The target is a bacterial VOC domain-containing protein.

Target sequence: MRYTAALISVADIHVSRAFYEELFGLELDHDYGINVSFSCGLALQQNFAWLAGVPEESVVKRSHNMELCFETKDFDEFLKKLNSRPDIRRLGDVVEHGWGQRVVRLYDPDGHLIEAGEDMEMVVRRFLASGMTMEEVSARMDVSIEDLEKLLTAE

Starting binder sequence: SPEKDQVFLKLLFDILPFLHNAVDQGYSEEELRRLAAELVEQAVAKFVRAIYGGDGGEPTDEEVEALRRRYAAYASKRIDKVAAQRRAQ

Modelled complex:
């Protein structure tokens, strides 16, 4: 079995395509009109209920039974973009996990839950920039100094 | 190698968050160590597949065991820290 795509129901293919391209920078793979796929494996389907052979009312928004997960190397830049779009609904404020990673949850135009999270190298760099020593970062994240150094030198 | 380091750390950042969440859900020390053993074996298998799959060759038994010990050390250190914190309360 090979995973090929997650197909999500959208009311307006142009609105949803613009949302994912502008906010998340996704690259278009194929455009079939009412079906659009991105190279990452996310796909959008207008008229989903018709395609799946289910009642329209069975396509539930904000069901909270799934989420799309994205990671960014510039979380502050993403927050600036998100803050400039008051039309975008959020599930809550930015949350910082115990290991320091920041995440924010939001909805796409059709109520699909999205988590945008901070890249782990950037978490380390943010801690260092705040004045923490490598020893303090290592203790906070439960990662050895040697492995933190390898993380910081990766491209 | 930089590729091996990246794969190692990517999979490590799967293990540690799962353990943190299990602690928050009230898992006992025994449950945490059982979960950790499963997570370590999954990470070792994923690492070997990512690095040695296709034309990457095969790792030696010694290389696989060293990798397992490295992941297990991280998981054990986190669980030991949690156990010590719980005793101090």
């Amino acid at each position: 079995m090979r995973y090929t795509a997650a197909l999500i129901s959208v009311a307006d293919i142009h609105v949803s395509r613009a949302f994912y391209e502008e906010l998340f920078g996704l690259e278009l793979d194929h455009d079939y009109g009412i079906n659009v796929s991105f190279s990452c494996g996310l796909a959008l389907q207008q008229n989903f209920a018709w395609l799946a052979g289910v009642p329209e009312e069975s396509v539930v928004k904000r069901s909270h039974n799934m989420e799309l997960c994205f990671e960014t190397k510039d979380f502050d830049e993403f927050l600036k973009k998100l803050n400039s779009r008051p039309d975008i609904r959020r599930l809550g404020d930015v949350v910082e996990h115990g290991w320091g990673q920041r995440v924010v949850r939001l909805y796409d135009p059709d109520g699909h839950l999205i988590e945008a999270g901070e890249d782990m190298e950037m978490v380390v760099r943010r801690f260092l920039a705040s004045g923490m020593t490598m020893e303090e970062v290592s203790a906070r994240m439960d990662v050895s100094i040697e492995d933190l150094e390898k993380l910081l030198t990766a491209e | 190698s930089p590729e091996k380091d990246q794969v190692f750390l990517k999979l490590l950042f799967d293990i540690l968050p799962f353990l943190h969440n299990a602690v928050d859900q009230g898992y006992s020390e025994e449950e945490l160590r059982r979960l950790a053993a499963e997570l370590v074996e999954q990470a070792v298998a994923k690492f070997v597949r990512a690095i040695y799959g296709g034309d990457g060759g095969e790792p030696t038994d010694e290389e696989v065991e060293a990798l397992r010990r490295r992941y297990a050390a991280y998981a054990s250190k986190r669980i030991d820290k949690v156990a010590a914190q719980r005793r101090a309360q």

All structures and binding effects described here are computed; none has been measured.

## Step 1: Position 17

The first substitution puts lysine in place of Pro17, which sits in the binder's first helix against the target's Trp99. Predicted binding is much stronger, and this variant becomes the incumbent, the design that further substitutions build on.

Lys17 keeps the Trp99 contact, reaches target Met120 and hydrogen-bonds to target Gln101. The longer reach may help, as may removing proline, which lacks the backbone hydrogen needed for regular helical bonding.

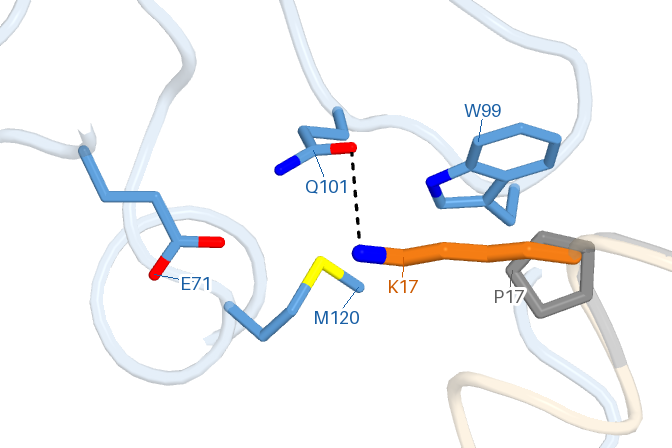
Lysine (orange) in place of binder Pro17 (gray), with target Glu71, Trp99, Gln101 and Met120 in blue. Dashes in these pictures mark polar contacts in a single prediction; the discussion ignores those that don't recur across predictions.

## Step 2: Position 74

Isoleucine goes in place of Tyr74, in the binder's third helix. The tyrosine lies against target Asp142 and Val143 and hydrogen-bonds to Ser144 and Asp147. Predicted affinity decreases sharply, so Tyr74 stays.

The variant has no reliable modelled position on the target. Isoleucine lacks both the ring and the hydroxyl, which probably removes an anchor.

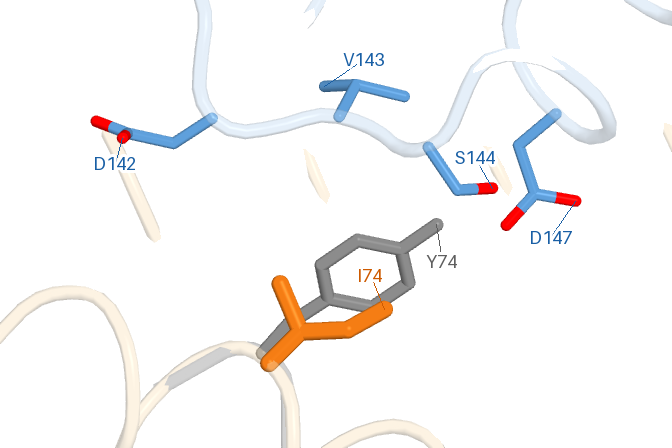
Isoleucine in place of binder Tyr74, overlaid on the earlier design's pose beside target Asp142, Val143, Ser144 and Asp147.

## Step 3: Position 13

Next is leucine in place of Phe13, a first-helix residue nestled among the target's Met120, Met141, Val143 and Leu151. The calculation strongly disfavors it, and the incumbent stands.

The bound arrangement is too uncertain to give new contacts. Leucine is hydrophobic but smaller, and may fill this greasy patch less well than a flat ring.

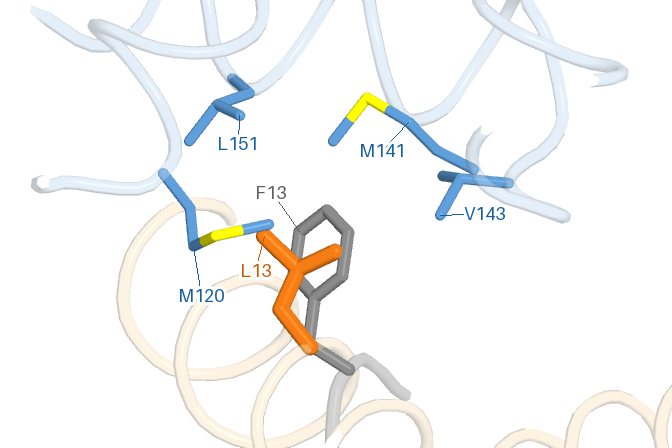
Leucine in place of binder Phe13, among target Met120, Met141, Val143 and Leu151.

## Step 4: Position 20

This step tries asparagine in place of His20, which rests on the target's Gly98 and Trp99 from the first helix. Predicted binding is weaker, so histidine remains.

Asn20 meets Trp99 but no longer Gly98. Its small amide probably covers this target loop less well than the histidine ring.

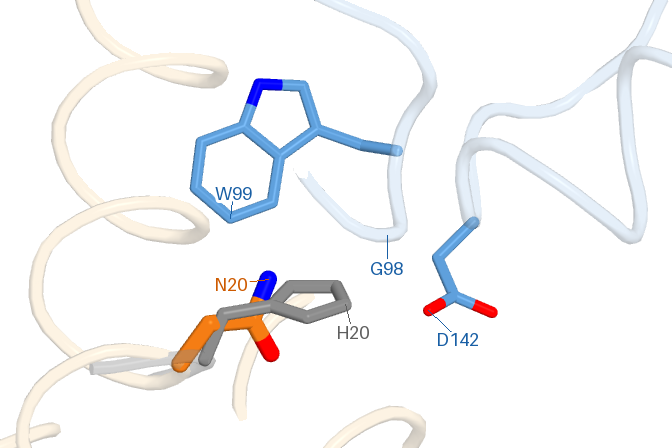
Asparagine in place of binder His20, near target Gly98, Trp99 and Asp142.

## Step 5: Position 21

One residue along, methionine goes in place of Asn21, which only grazes the target's Trp99. The substitution is predicted to be helpful, and the incumbent now carries Lys17 and Met21.

Methionine settles against Trp99, whose broad ring plausibly suits a flexible, nonpolar partner. Binder Lys17 loses its hydrogen bond to target Gln101, suggesting that this bond is dispensable.

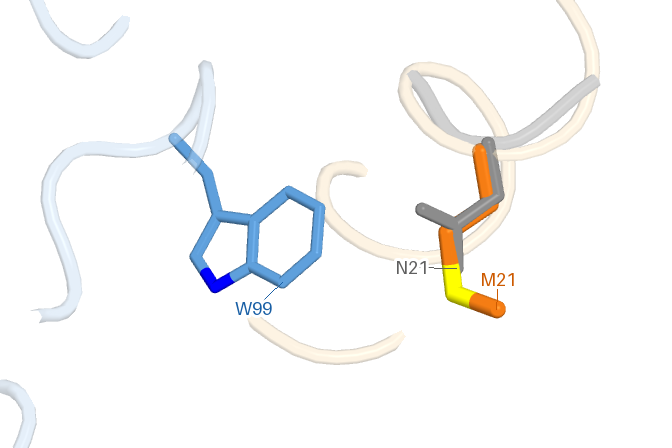
Methionine in place of binder Asn21, beside target Trp99.

## Step 6: Position 74

Here the binder gets arginine in place of Tyr74, whose ring lies along target residues Asp142 to Ser144 and Asp147, with hydrogen bonds to Ser144 and Asp147. This is expected to hurt badly and is not kept.

No dependable complex emerges. Arginine might seem a natural partner for the nearby aspartates, but charge apparently cannot replace the tyrosine's fit.

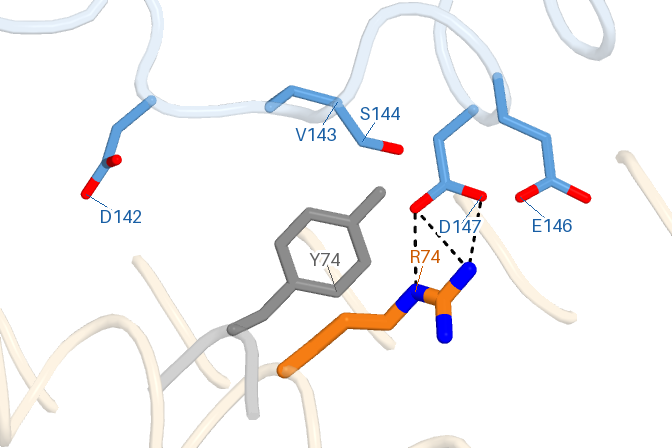
Arginine in place of binder Tyr74, with target Asp142, Val143, Ser144, Glu146 and Asp147.

## Step 7: Positions 20 and 53

Two substitutions arrive together: arginine in place of His20 and arginine in place of Gly53. His20 touches target Gly98 and Trp99, while Gly53, in the second helix, has no lasting target contact. Predicted affinity decreases greatly, and both are dropped.

Arg20 retains Trp99, leaves Gly98, hydrogen-bonds to the backbone of target Met141 and forms a salt bridge with target Asp142. Arg53 finds no consistent partner. Binder Lys10 gains a salt bridge to target Glu71, but binder Leu9 and Met21 lose target Lys150 and Trp99, respectively. The new polar bonds may not repay the lost packing, though neither substitution can be blamed alone.

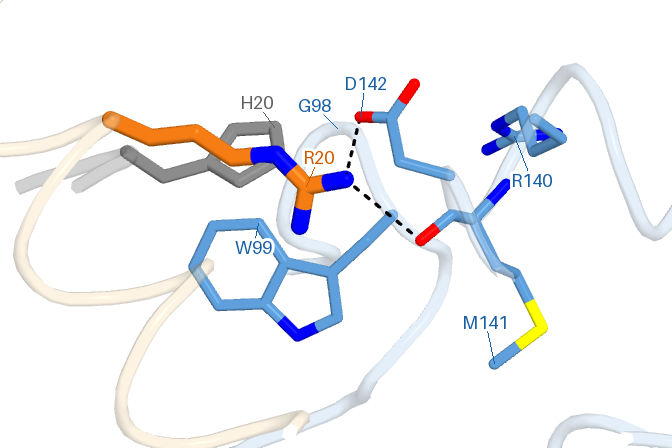
Arginine in place of binder His20, with target Gly98, Trp99, Arg140, Met141 and Asp142.

## Step 8: Positions 13 and 81

This variant has tryptophan in place of Phe13 and tyrosine in place of Lys81. Phe13 occupies the target's hydrophobic patch. Lys81, in the third helix, hydrogen-bonds to the backbone of target Ala139 and forms a salt bridge with Asp142. The pair is predicted to be very harmful, leaving the incumbent unchanged.

Trp13 keeps target Met120, Met141 and Val143 but misses Leu151, and Tyr81 has no stable hold on the target. Binder Leu9, His20 and Tyr74 also lose touch with target Lys150, Gly98 and Asp142, respectively. An oversized ring, the missing charge or both could be responsible.

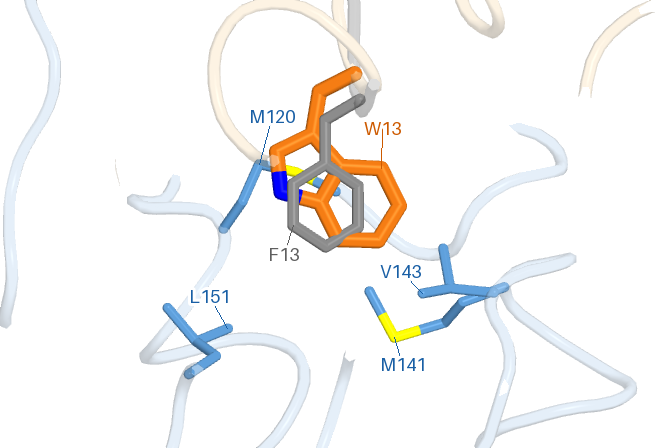
Tryptophan in place of binder Phe13, among target Met120, Met141, Val143 and Leu151.

## Step 9: Position 74

Isoleucine in place of Tyr74 returns, now in a binder carrying Met21, where the tyrosine still hydrogen-bonds to target Ser144 and Asp147. Predicted binding is far weaker, and the incumbent holds.

This time the model shows Ile74 just brushing target Asp142 and Asp147, with the hydrogen bonds gone. Binder Arg78 gains packing against Asp142, which apparently cannot compensate.

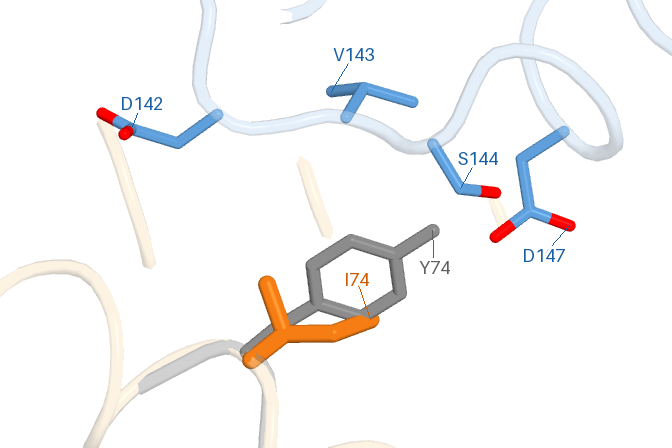
Isoleucine in place of binder Tyr74, near target Asp142, Val143, Ser144 and Asp147.

## Step 10: Position 17

Arginine goes in place of Lys17, which in the incumbent leans on the target's Trp99. The calculation disfavors the substitution, so lysine stays.

Arg17 carries the same charge and also touches Trp99. The contacts do not explain the difference.

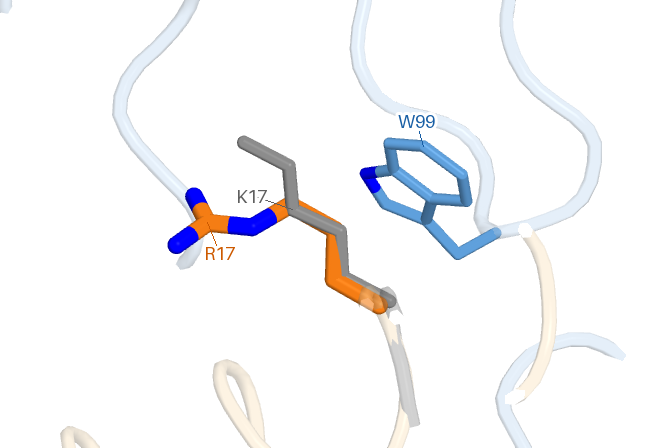
Arginine in place of binder Lys17, beside target Trp99.

## Step 11: Position 21

Now comes leucine in place of Met21, another neighbor of the target's Trp99. It is predicted to be harmless but brings no clear gain, so the incumbent keeps methionine.

Leu21 makes the same contact, suggesting that either nonpolar side chain can cover this part of the ring.

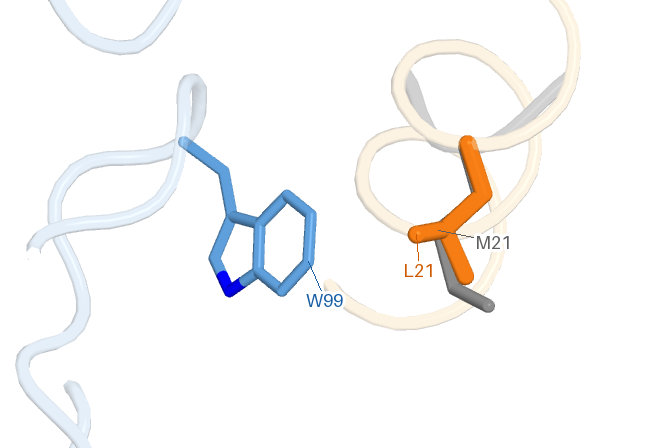
Leucine in place of binder Met21, beside target Trp99.

## Step 12: Position 81

Tyrosine in place of Lys81 is tried alone, at the residue that bonds to target Asp142 and the Ala139 backbone. Predicted affinity decreases steeply, and Lys81 is retained.

Tyr81 loses both interactions and forms no lasting replacement, so the lysine's charge and reach probably matter. This substitution could account for step 8 by itself, leaving the effect of Trp13 unresolved.

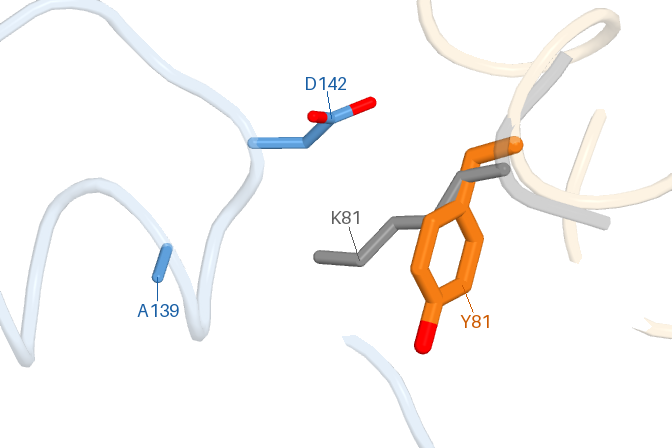
Tyrosine in place of binder Lys81, near target Ala139 and Asp142.

## Step 13: Positions 5 and 17

The first helix receives glutamate in place of Asp5 and leucine in place of Lys17. The old residues touch target Lys150 and Trp99, respectively. Together the substitutions are expected to hurt considerably, and neither is carried forward.

Both contacts persist, but Glu5 sits near the like charge of target Asp147. Binder Leu12, Leu16 and His20 lose target Val143, Asp142 and Gly98, respectively. Repulsion or the loss of lysine may shift the helix, but their effects cannot be separated.

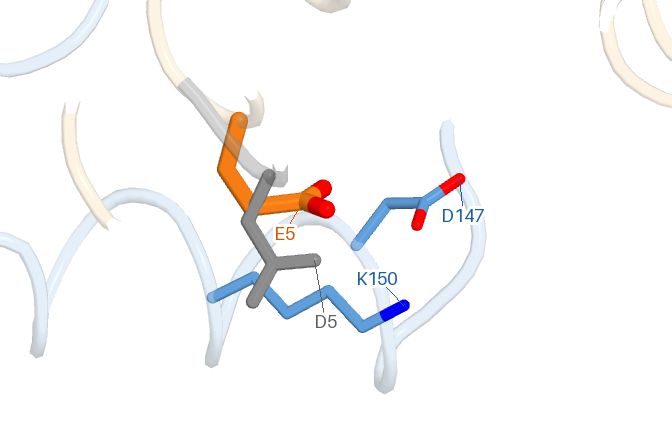
Glutamate in place of binder Asp5, near target Asp147 and Lys150.

## Step 14: Position 74

This step puts lysine in place of Tyr74, the hydrogen-bonding partner of target Ser144 and Asp147. It is heavily disfavored by the calculation, and tyrosine stays.

As with arginine, the binder cannot be placed with any certainty. A flexible, charged chain seems a poor stand-in for a rigid ring that positions a hydroxyl.

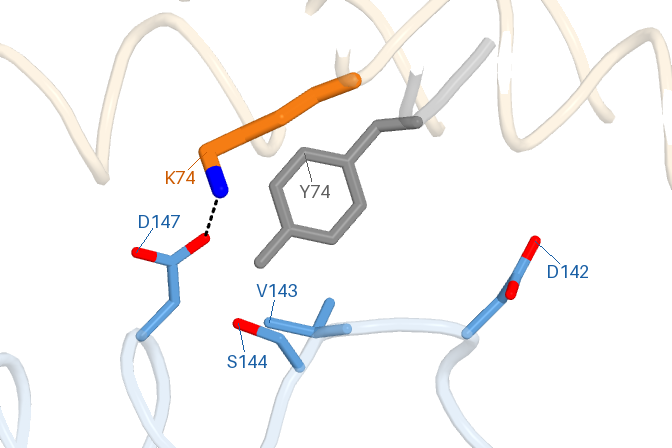
Lysine in place of binder Tyr74, with target Asp142, Val143, Ser144 and Asp147.

## Step 15: Position 20

Leucine goes in place of His20, which covers target Gly98 and Trp99. Predicted binding is much weaker, so the incumbent is unchanged.

Leu20 touches only Trp99. Binder Leu16 also parts from target Asp142, and binder Lys81 loses its hydrogen bond to target Ala139. Every replacement tried for His20 gives up Gly98, suggesting that histidine's flat, polar ring fits this loop particularly well.

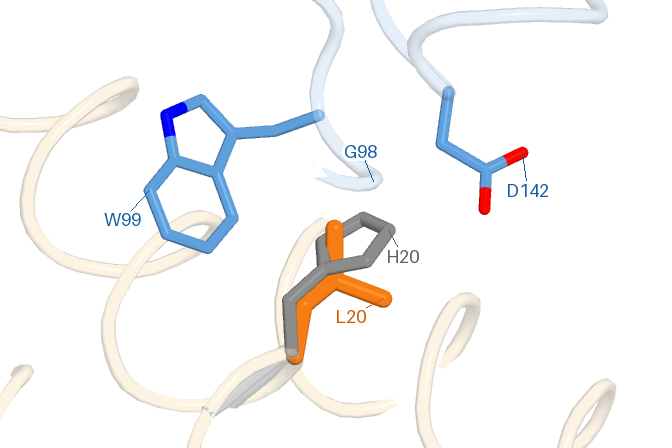
Leucine in place of binder His20, near target Gly98, Trp99 and Asp142.

## Step 16: Positions 9 and 78

The binder takes valine in place of Leu9 and phenylalanine in place of Arg78. Leu9, in the first helix, touches target Asp147, Lys150 and Leu151, while Arg78, in the third, forms a salt bridge with target Asp142. Predicted affinity increases, and both substitutions join the incumbent.

Val9 keeps Asp147 and Leu151, and Phe78 lies against Asp142. Binder Phe8 now reaches target Asp147, while binder Lys81 loses its Ala139 hydrogen bond but keeps its salt bridge. The smaller valine may let the helix settle differently, or the new ring may add useful packing; neither earns the credit alone.

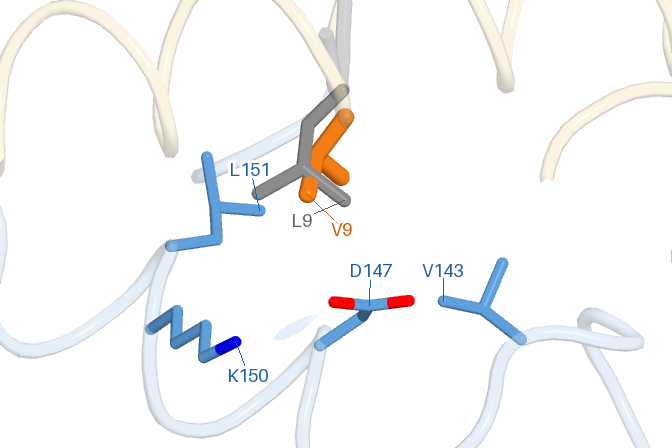
Valine in place of binder Leu9, with target Val143, Asp147, Lys150 and Leu151.

## The resulting design

The best design overall carries Val9, Lys17, Met21 and Phe78. Its predicted binding is far stronger than the starting binder's, and its interface is modelled with confidence.

Final binder sequence: SPEKDQVFVKLLFDILKFLHMAVDQGYSEEELRRLAAELVEQAVAKFVRAIYGGDGGEPTDEEVEALRRRYAAYASKFIDKVAAQRRAQ

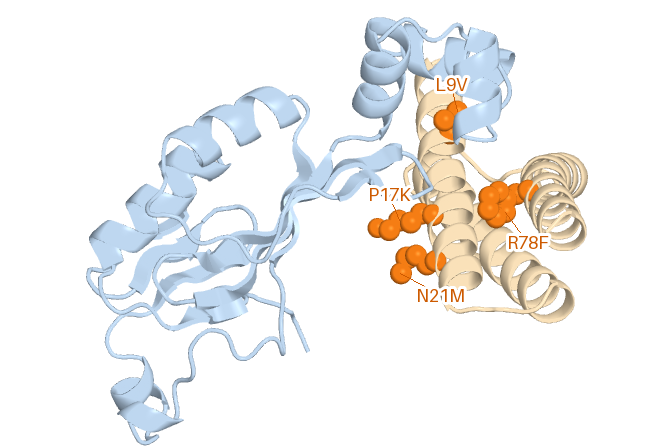
The final complex, with the target in pale blue, the binder in pale orange and the side chains that differ from the start as orange spheres.

## What this target wants

The predictions favor a binder whose first and third helices cover three areas of the target. Around target Trp99, they favor lysine at binder position 17, histidine at 20 and a nonpolar residue such as methionine or leucine at 21. On the target's hydrophobic patch of Met120, Met141, Val143 and Leu151, they favor phenylalanine at 13.

Along the target's acidic stretch from Asp142 to Asp147, they favor tyrosine at binder position 74, for packing and hydrogen bonds, and lysine at 81, for its salt bridge. Valine at 9 and phenylalanine at 78 are favored as a pair, so not every salt bridge needs preserving.

The predictions argue against proline or arginine at 17, leucine at 13, asparagine or leucine at 20, and tyrosine at 81. Most consistently, they disfavor giving up Tyr74, whether for a smaller hydrophobic side chain or for a positive charge.